Side-chain substitutions in a minibinder against transmembrane protein 222

The target was transmembrane protein 222 from Archelosauria, with this sequence: MKQFNGGGGGAGLEPERGRFPYCVVWTPIPVLTWLFPIIGHMGICTSAGVIRDFAGPYYVSEDNMAFGKPVKYWKLDPNKVYSSSPNAWDTAVHDASEEYKHRMHNLCCDNCHSHVALALNLMRYDNSSSWNMVKLCFFSLLYGKYVRRD

Its binding site consisted mostly of loops, which offered both nonpolar side chains and exposed backbone. The binder was an 85-residue miniprotein that started as: GDEDEAKIAEARRYVEELRARFPWARFIFETDPIEDDFEIEPGALLFAFLPSGEILMVYMRLGSTKHPPAKVRVEAMERYLASKQ

A model of the two together, with the target as the first chain:
Amino acid sequence: MKQFNGGGGGAGLEPERGRFPYCVVWTPIPVLTWLFPIIGHMGICTSAGVIRDFAGPYYVSEDNMAFGKPVKYWKLDPNKVYSSSPNAWDTAVHDASEEYKHRMHNLCCDNCHSHVALALNLMRYDNSSSWNMVKLCFFSLLYGKYVRRD
Amino acid sequence: GDEDEAKIAEARRYVEELRARFPWARFIFETDPIEDDFEIEPGALLFAFLPSGEILMVYMRLGSTKHPPAKVRVEAMERYLASKQ
């Protein structure tokens, strides 16, 4: 099976500038993360490291993450994008974001996790179209790295 | 400060209007400071529990000019709840 990588040596990781290329980013949600530490607010970043997050009803932000700057990030591998398009990563992030601009936010079905999952499903990350909140929480726990100040 | 308390009080008034208009839903409003880039601003979470079992969550950054203001956020919830009557 051949997979066309949508990104090459793009912008590097620059956490101090808020740039997390090809990452899923995470920050705690007040109260909710206190009760369930694995659960926080997530966003997904473009190849250039621009953060997109479903930050409330009908609103997907850009570089203005809802609960503050990321405290954890999971760097994904752009070589695992299953697509014939060189722009597959950024197209999927864009398309998922446009879809979520039309959605009300609820805990069950349409939230920041489902927005990120849709992006990964649209690009078929790791040859999968079954990304969901459970997988995202697990992979973020397993592969996430904490952002260092400075 | 006093400005932060005024913004919280304004948001709470919007929530009280929701409670009055939609007594069939339960609303929980919690405020907590949000630290972003060494700046602290008042944040708020508004939950709405619907009889259907649906739980809505709306986040508000009460000091930010980049995020939609509390009025816009509450109006979004209001329109959604009105569609459920």

Binder strand 1 lay against target Pro30 and Phe67 to Lys69. Strand 3 paired with the backbone of target His105 and Leu107, the following loop met target Asn64, and helix 2 covered target Pro57, Tyr58 and Met104. All structures and outcomes described here are predictions from a model, and none was tested by experiment.

Round 1 tried Y80F, which ranked about level with the starting design. On binder helix 2, phenylalanine rested against target Met104 just as tyrosine had, suggesting that the hydroxyl added little. The start remained the running best.

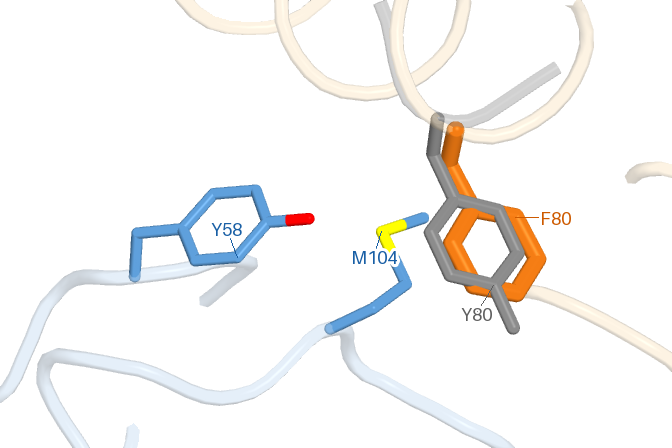
Y80F near target Tyr58 and Met104, with the old side chain in gray, the new one in orange and target residues in blue. The close-ups each come from a single predicted structure, whose polar contacts are dashed; the text follows the consensus of the predictions, so the two can differ.

In round 2, E35R left predicted binding essentially unchanged and was not kept. The glutamate on binder strand 1 had no steady partner, and arginine only grazed target Phe67 and Gly68, so the reversed charge probably had little to act on.

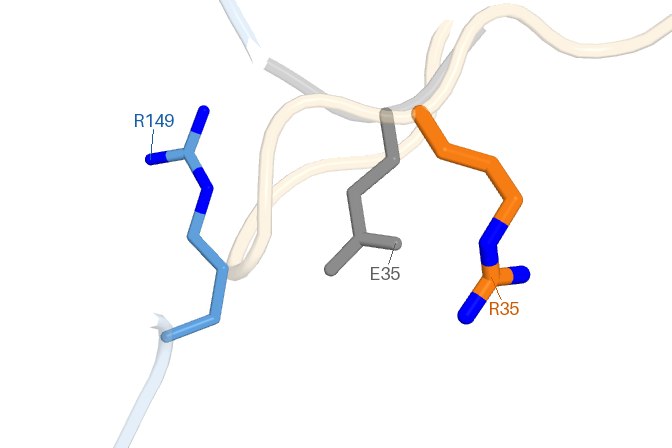
E35R, shown with target Arg149.

K66T, in round 3, also made no real difference to the ranking. The binder's loop lysine had leaned on target Asn64, whereas threonine hydrogen-bonded to it through both backbone and side chain. The trade appeared even, and lysine stayed.

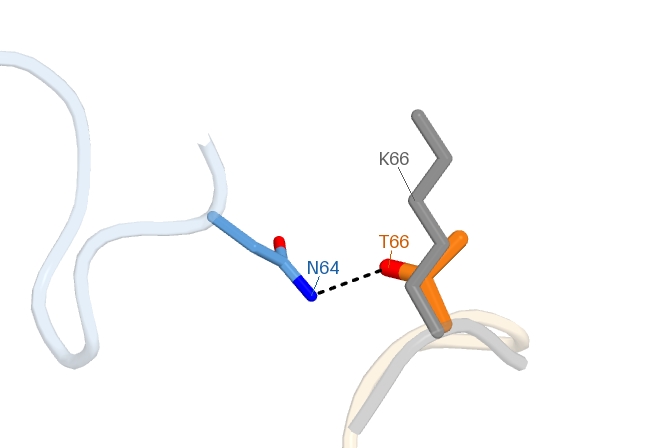
K66T beside target Asn64.

Round 4 introduced E54Y, and the design ranked worse. The glutamate on binder strand 3 had made a hydrogen bond to target Asn106, while tyrosine could not be placed reliably. Loss of a carboxylate suited to that amide was a plausible, though uncertain, cause.

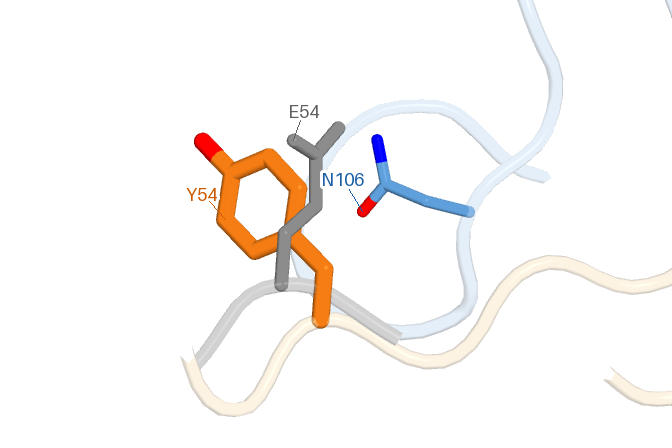
E54Y beside target Asn106.

With D32F in round 5, predicted binding was stronger. The aspartate on binder strand 1 had sat against target Pro30 and Trp34; phenylalanine kept Pro30 and reached Phe67 instead of Trp34. These nonpolar rings probably suited an aromatic neighbor better than a charged one. Binder Tyr59 also gained a hydrogen bond to the backbone of target Phe67, while binder Asp36 lost one to that of Lys69. This variant became the running best.

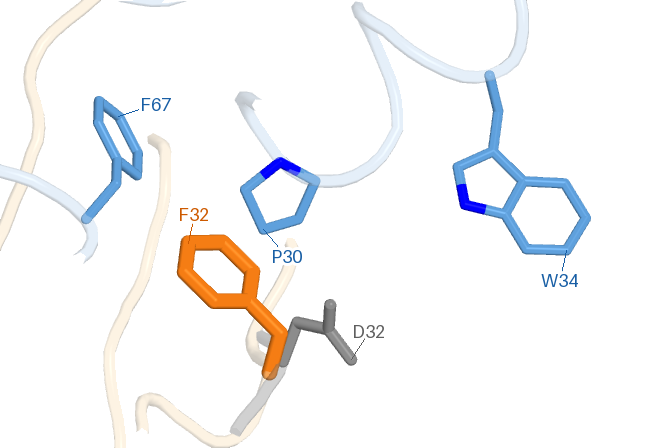
D32F among target Pro30, Trp34 and Phe67.

Round 6 tested R73K, which weakened predicted binding. From binder helix 2, both residues hydrogen-bonded to the backbone of target Ala55, although binder Glu54 lost its packing against target Asn106. Arginine's broad, flat end may have fitted better, but the local contacts did not explain the difference.

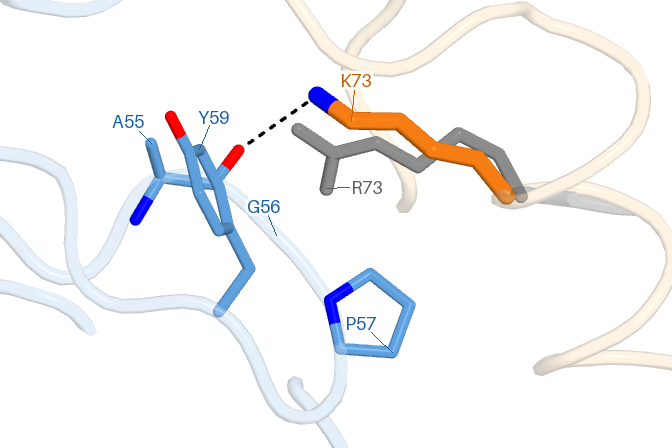
R73K with target Ala55, Gly56, Pro57 and Tyr59.

The ranking held steady after H67T in round 7. The binder's loop histidine had hydrogen-bonded to the side chain and backbone of target Asn64 and packed against Asn64 and Ala66. Threonine merely brushed target Tyr59 and Asn64, so those interactions seemed dispensable. Histidine was nevertheless retained.

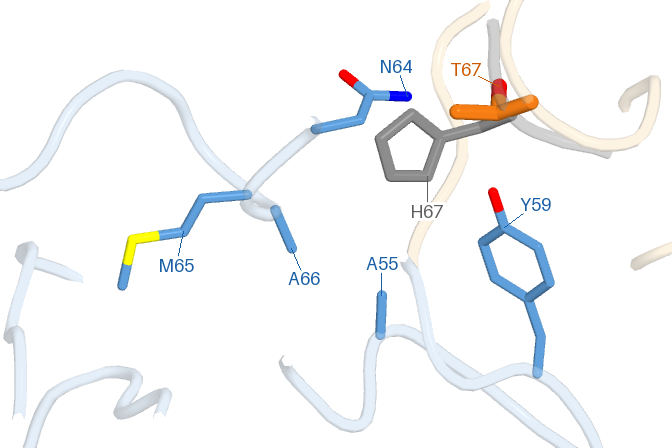
H67T with target Tyr59, Asn64, Met65 and Ala66.

Y59R, in round 8, ranked far worse. On binder strand 3, tyrosine had lain against target Ala66 and Phe67 and bonded to the Phe67 backbone. Arginine still touched both, but also met target Ala55 and bonded to its backbone instead. Packing of binder Glu54 with target Asn106, and of binder His67 with target Ala66, disappeared. The likely cost was a charge confined in largely nonpolar surroundings.

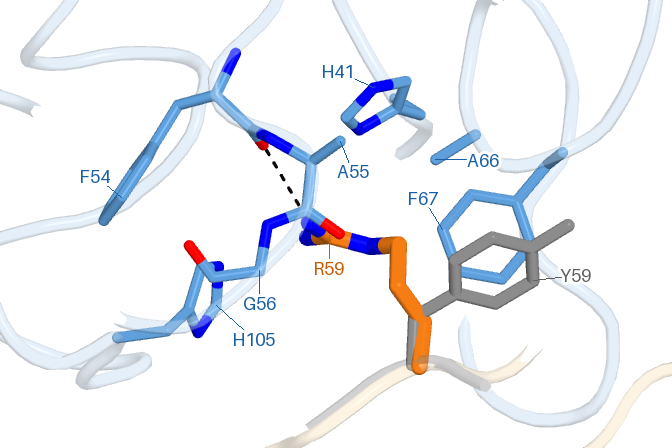
Y59R with target Ala55, Gly56, Ala66, Phe67 and nearby residues.

Predicted binding was weaker with Y80Q in round 9. Glutamine kept the contact with target Met104, added Pro57 and Tyr58, and hydrogen-bonded to the His105 backbone. However, binder Met57 lost its backbone pairing with target His105, and binder Leu56 came away from target Met104. The new contacts may have come at the expense of the strand pairing.

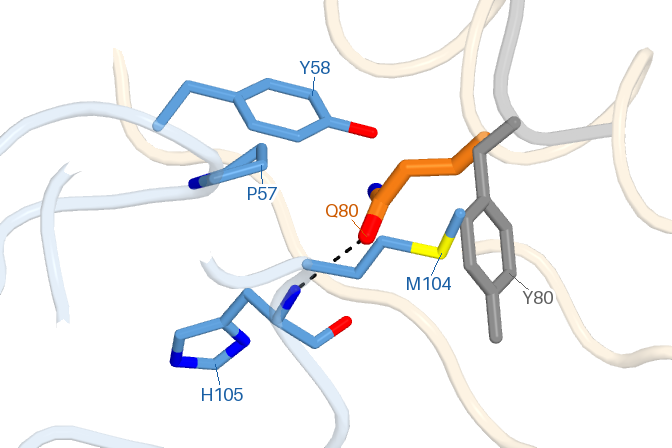
Y80Q with target Pro57, Tyr58, Met104 and His105.

Round 10 brought K66Y and a worse ranking. In the running best, this binder lysine packed against target Asn64 and bonded to it through the main chain. Tyrosine scarcely reached Asn64, and binder His67 lost touch with target Ala66. Since threonine had been tolerated, the bulky ring seemed a likelier problem than the missing charge.

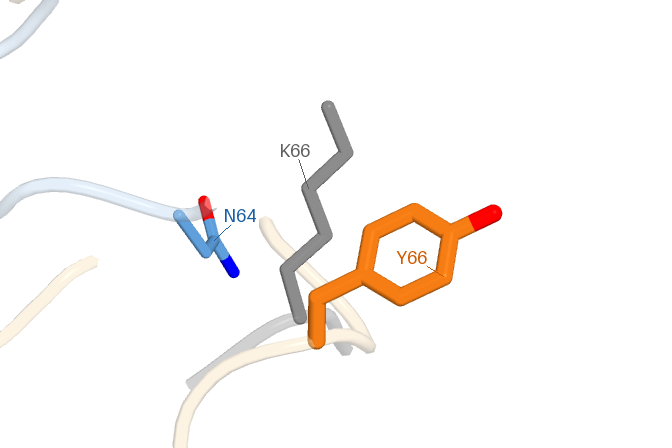
K66Y beside target Asn64.

In round 11, R73Y ranked worse than the running best. Tyrosine settled against target Gly56 and Pro57 but gave up the hydrogen bond to Ala55. Binder Tyr59 also lost its bond to target Phe67, and binder Glu54 its packing with target Asn106. Together with the lysine result, this suggested that neither bulk nor charge alone could replace arginine.

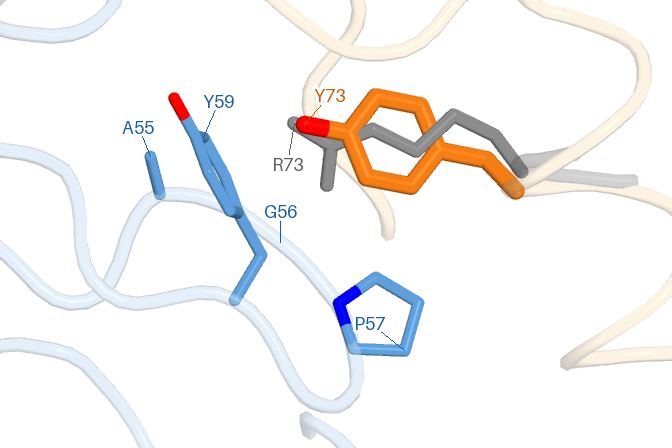
R73Y with target Ala55, Gly56, Pro57 and Tyr59.

Y59L left the ranking about the same in round 12 and was not carried forward. Leucine preserved the packing against target Ala66 and Phe67 without tyrosine's hydrogen bond, while binder Arg61 gained a bond to the Ala66 backbone. Nonpolar contact appeared sufficient here, even without an aromatic ring.

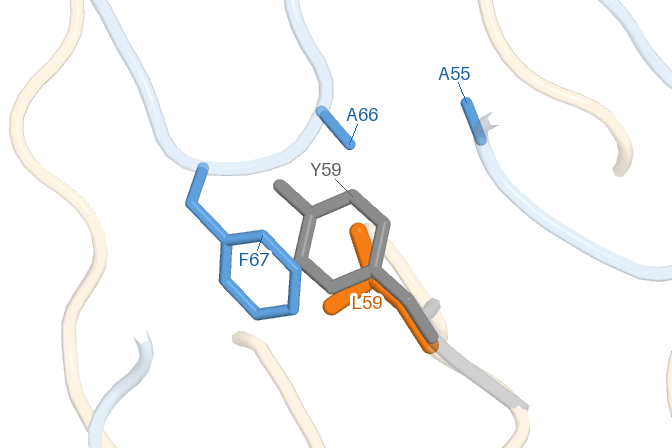
Y59L with target Ala55, Ala66 and Phe67.

Round 13 tried M77L, which ranked better and became the running best. Methionine on binder helix 2 had rested on target Met104, which leucine hardly touched. Binder Glu54 also lost its hydrogen bond to target Asn106, and binder Ala76 its contact with target Pro57. These losses did not explain the gain; the less flexible leucine may have suited the binder's own packing.

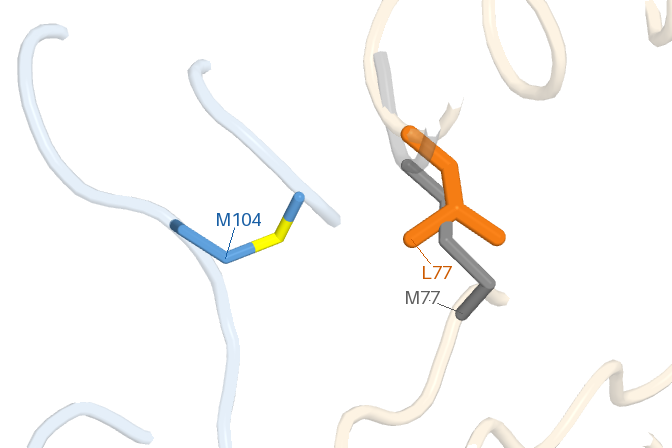
M77L beside target Met104.

After Y80D in round 14, predicted binding was much weaker. Aspartate still touched target Met104, but binder Met57 lost a backbone hydrogen bond to target His105 and binder His67 left target Ala66, although binder Glu54 regained its bond to target Asn106. A short, charged side chain was probably poor cover for the nonpolar methionine.

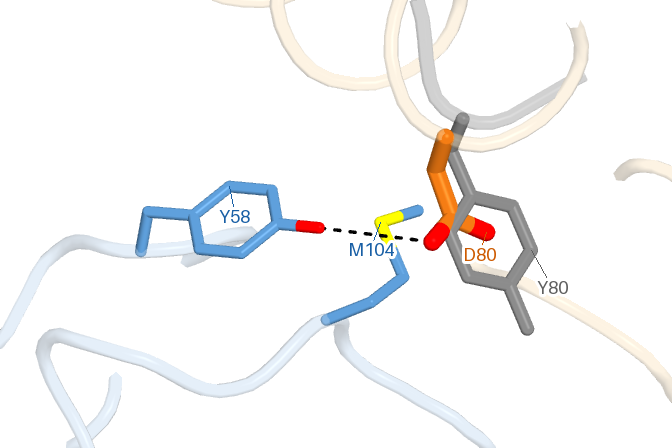
Y80D near target Tyr58 and Met104.

R61I, the substitution in round 15, ranked worse. The arginine on binder strand 3 had only skimmed target Asn64 and Met65, and isoleucine made no lasting contact. The cost may have been indirect: despite some contacts returning elsewhere, binder Phe32 separated from target Phe67, and binder His67 from target Tyr59 and Ala66.

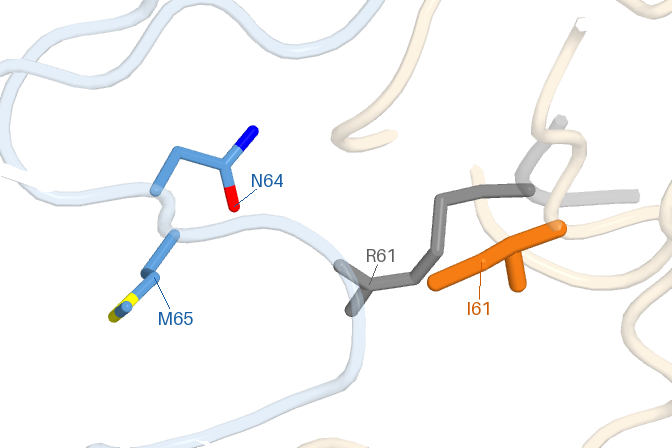
R61I near target Asn64 and Met65.

In round 16, Y59P strengthened predicted binding and was kept. Proline stayed against target Phe67, exchanged Ala66 for Gly56 and gave up tyrosine's hydrogen bond. Binder Arg61 gained a bond to the target Ala66 backbone and binder Asp36 met target Gly68, while binder His67 lost some packing. Because leucine had allowed the same Arg61 bond without benefit, proline's compact shape or rigidity was the likelier explanation.

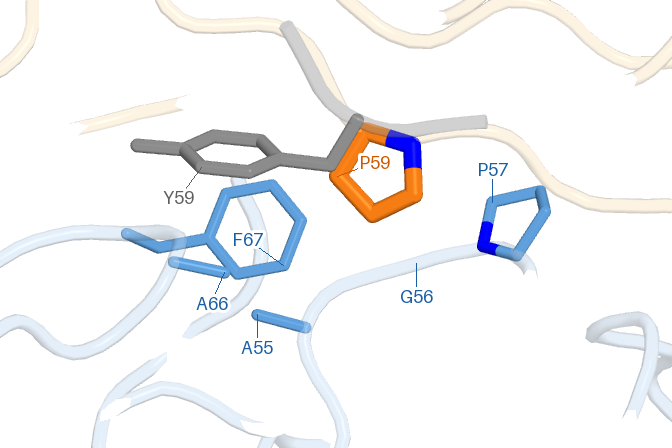
Y59P with target Ala55, Gly56, Pro57, Ala66 and Phe67.

The best design overall was D32F/Y59P/M77L, which ranked far better than the start and had a confidently predicted interface. Its sequence was: GDEDEAKIAEARRYVEELRARFPWARFIFETFPIEDDFEIEPGALLFAFLPSGEILMVPMRLGSTKHPPAKVRVEALERYLASKQ

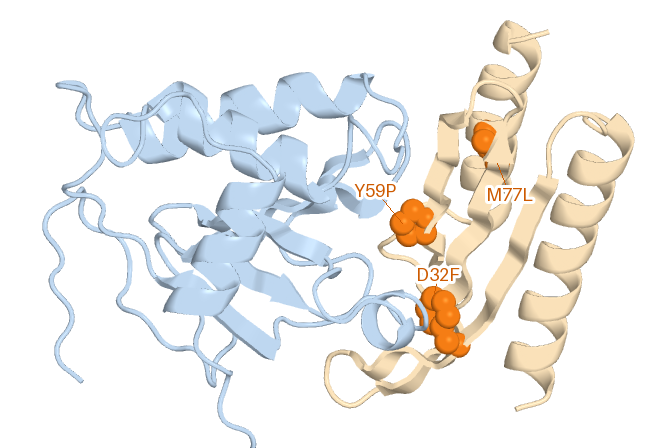
The final complex, with the target in pale blue, the binder in pale orange and the D32F/Y59P/M77L side chains as orange spheres.

Overall, the predictions favored nonpolar cover for target Pro30, Phe67 and Met104, around a backbone pairing of binder Ile55 and Met57 with target Leu107 and His105. On the binder, that meant phenylalanine at 32, an uncharged packing residue at 59 with proline the best tried, an aromatic ring at 80 and leucine at 77. They also favored keeping binder Arg61 and Arg73, which hydrogen-bonded to the target backbone, and Glu54 over tyrosine. Binder positions 35 and 67 tolerated the changes tried. The predictions argued against charge at binder positions 32 and 59, a polar side chain in place of the ring at 80, and a bulky ring at 66.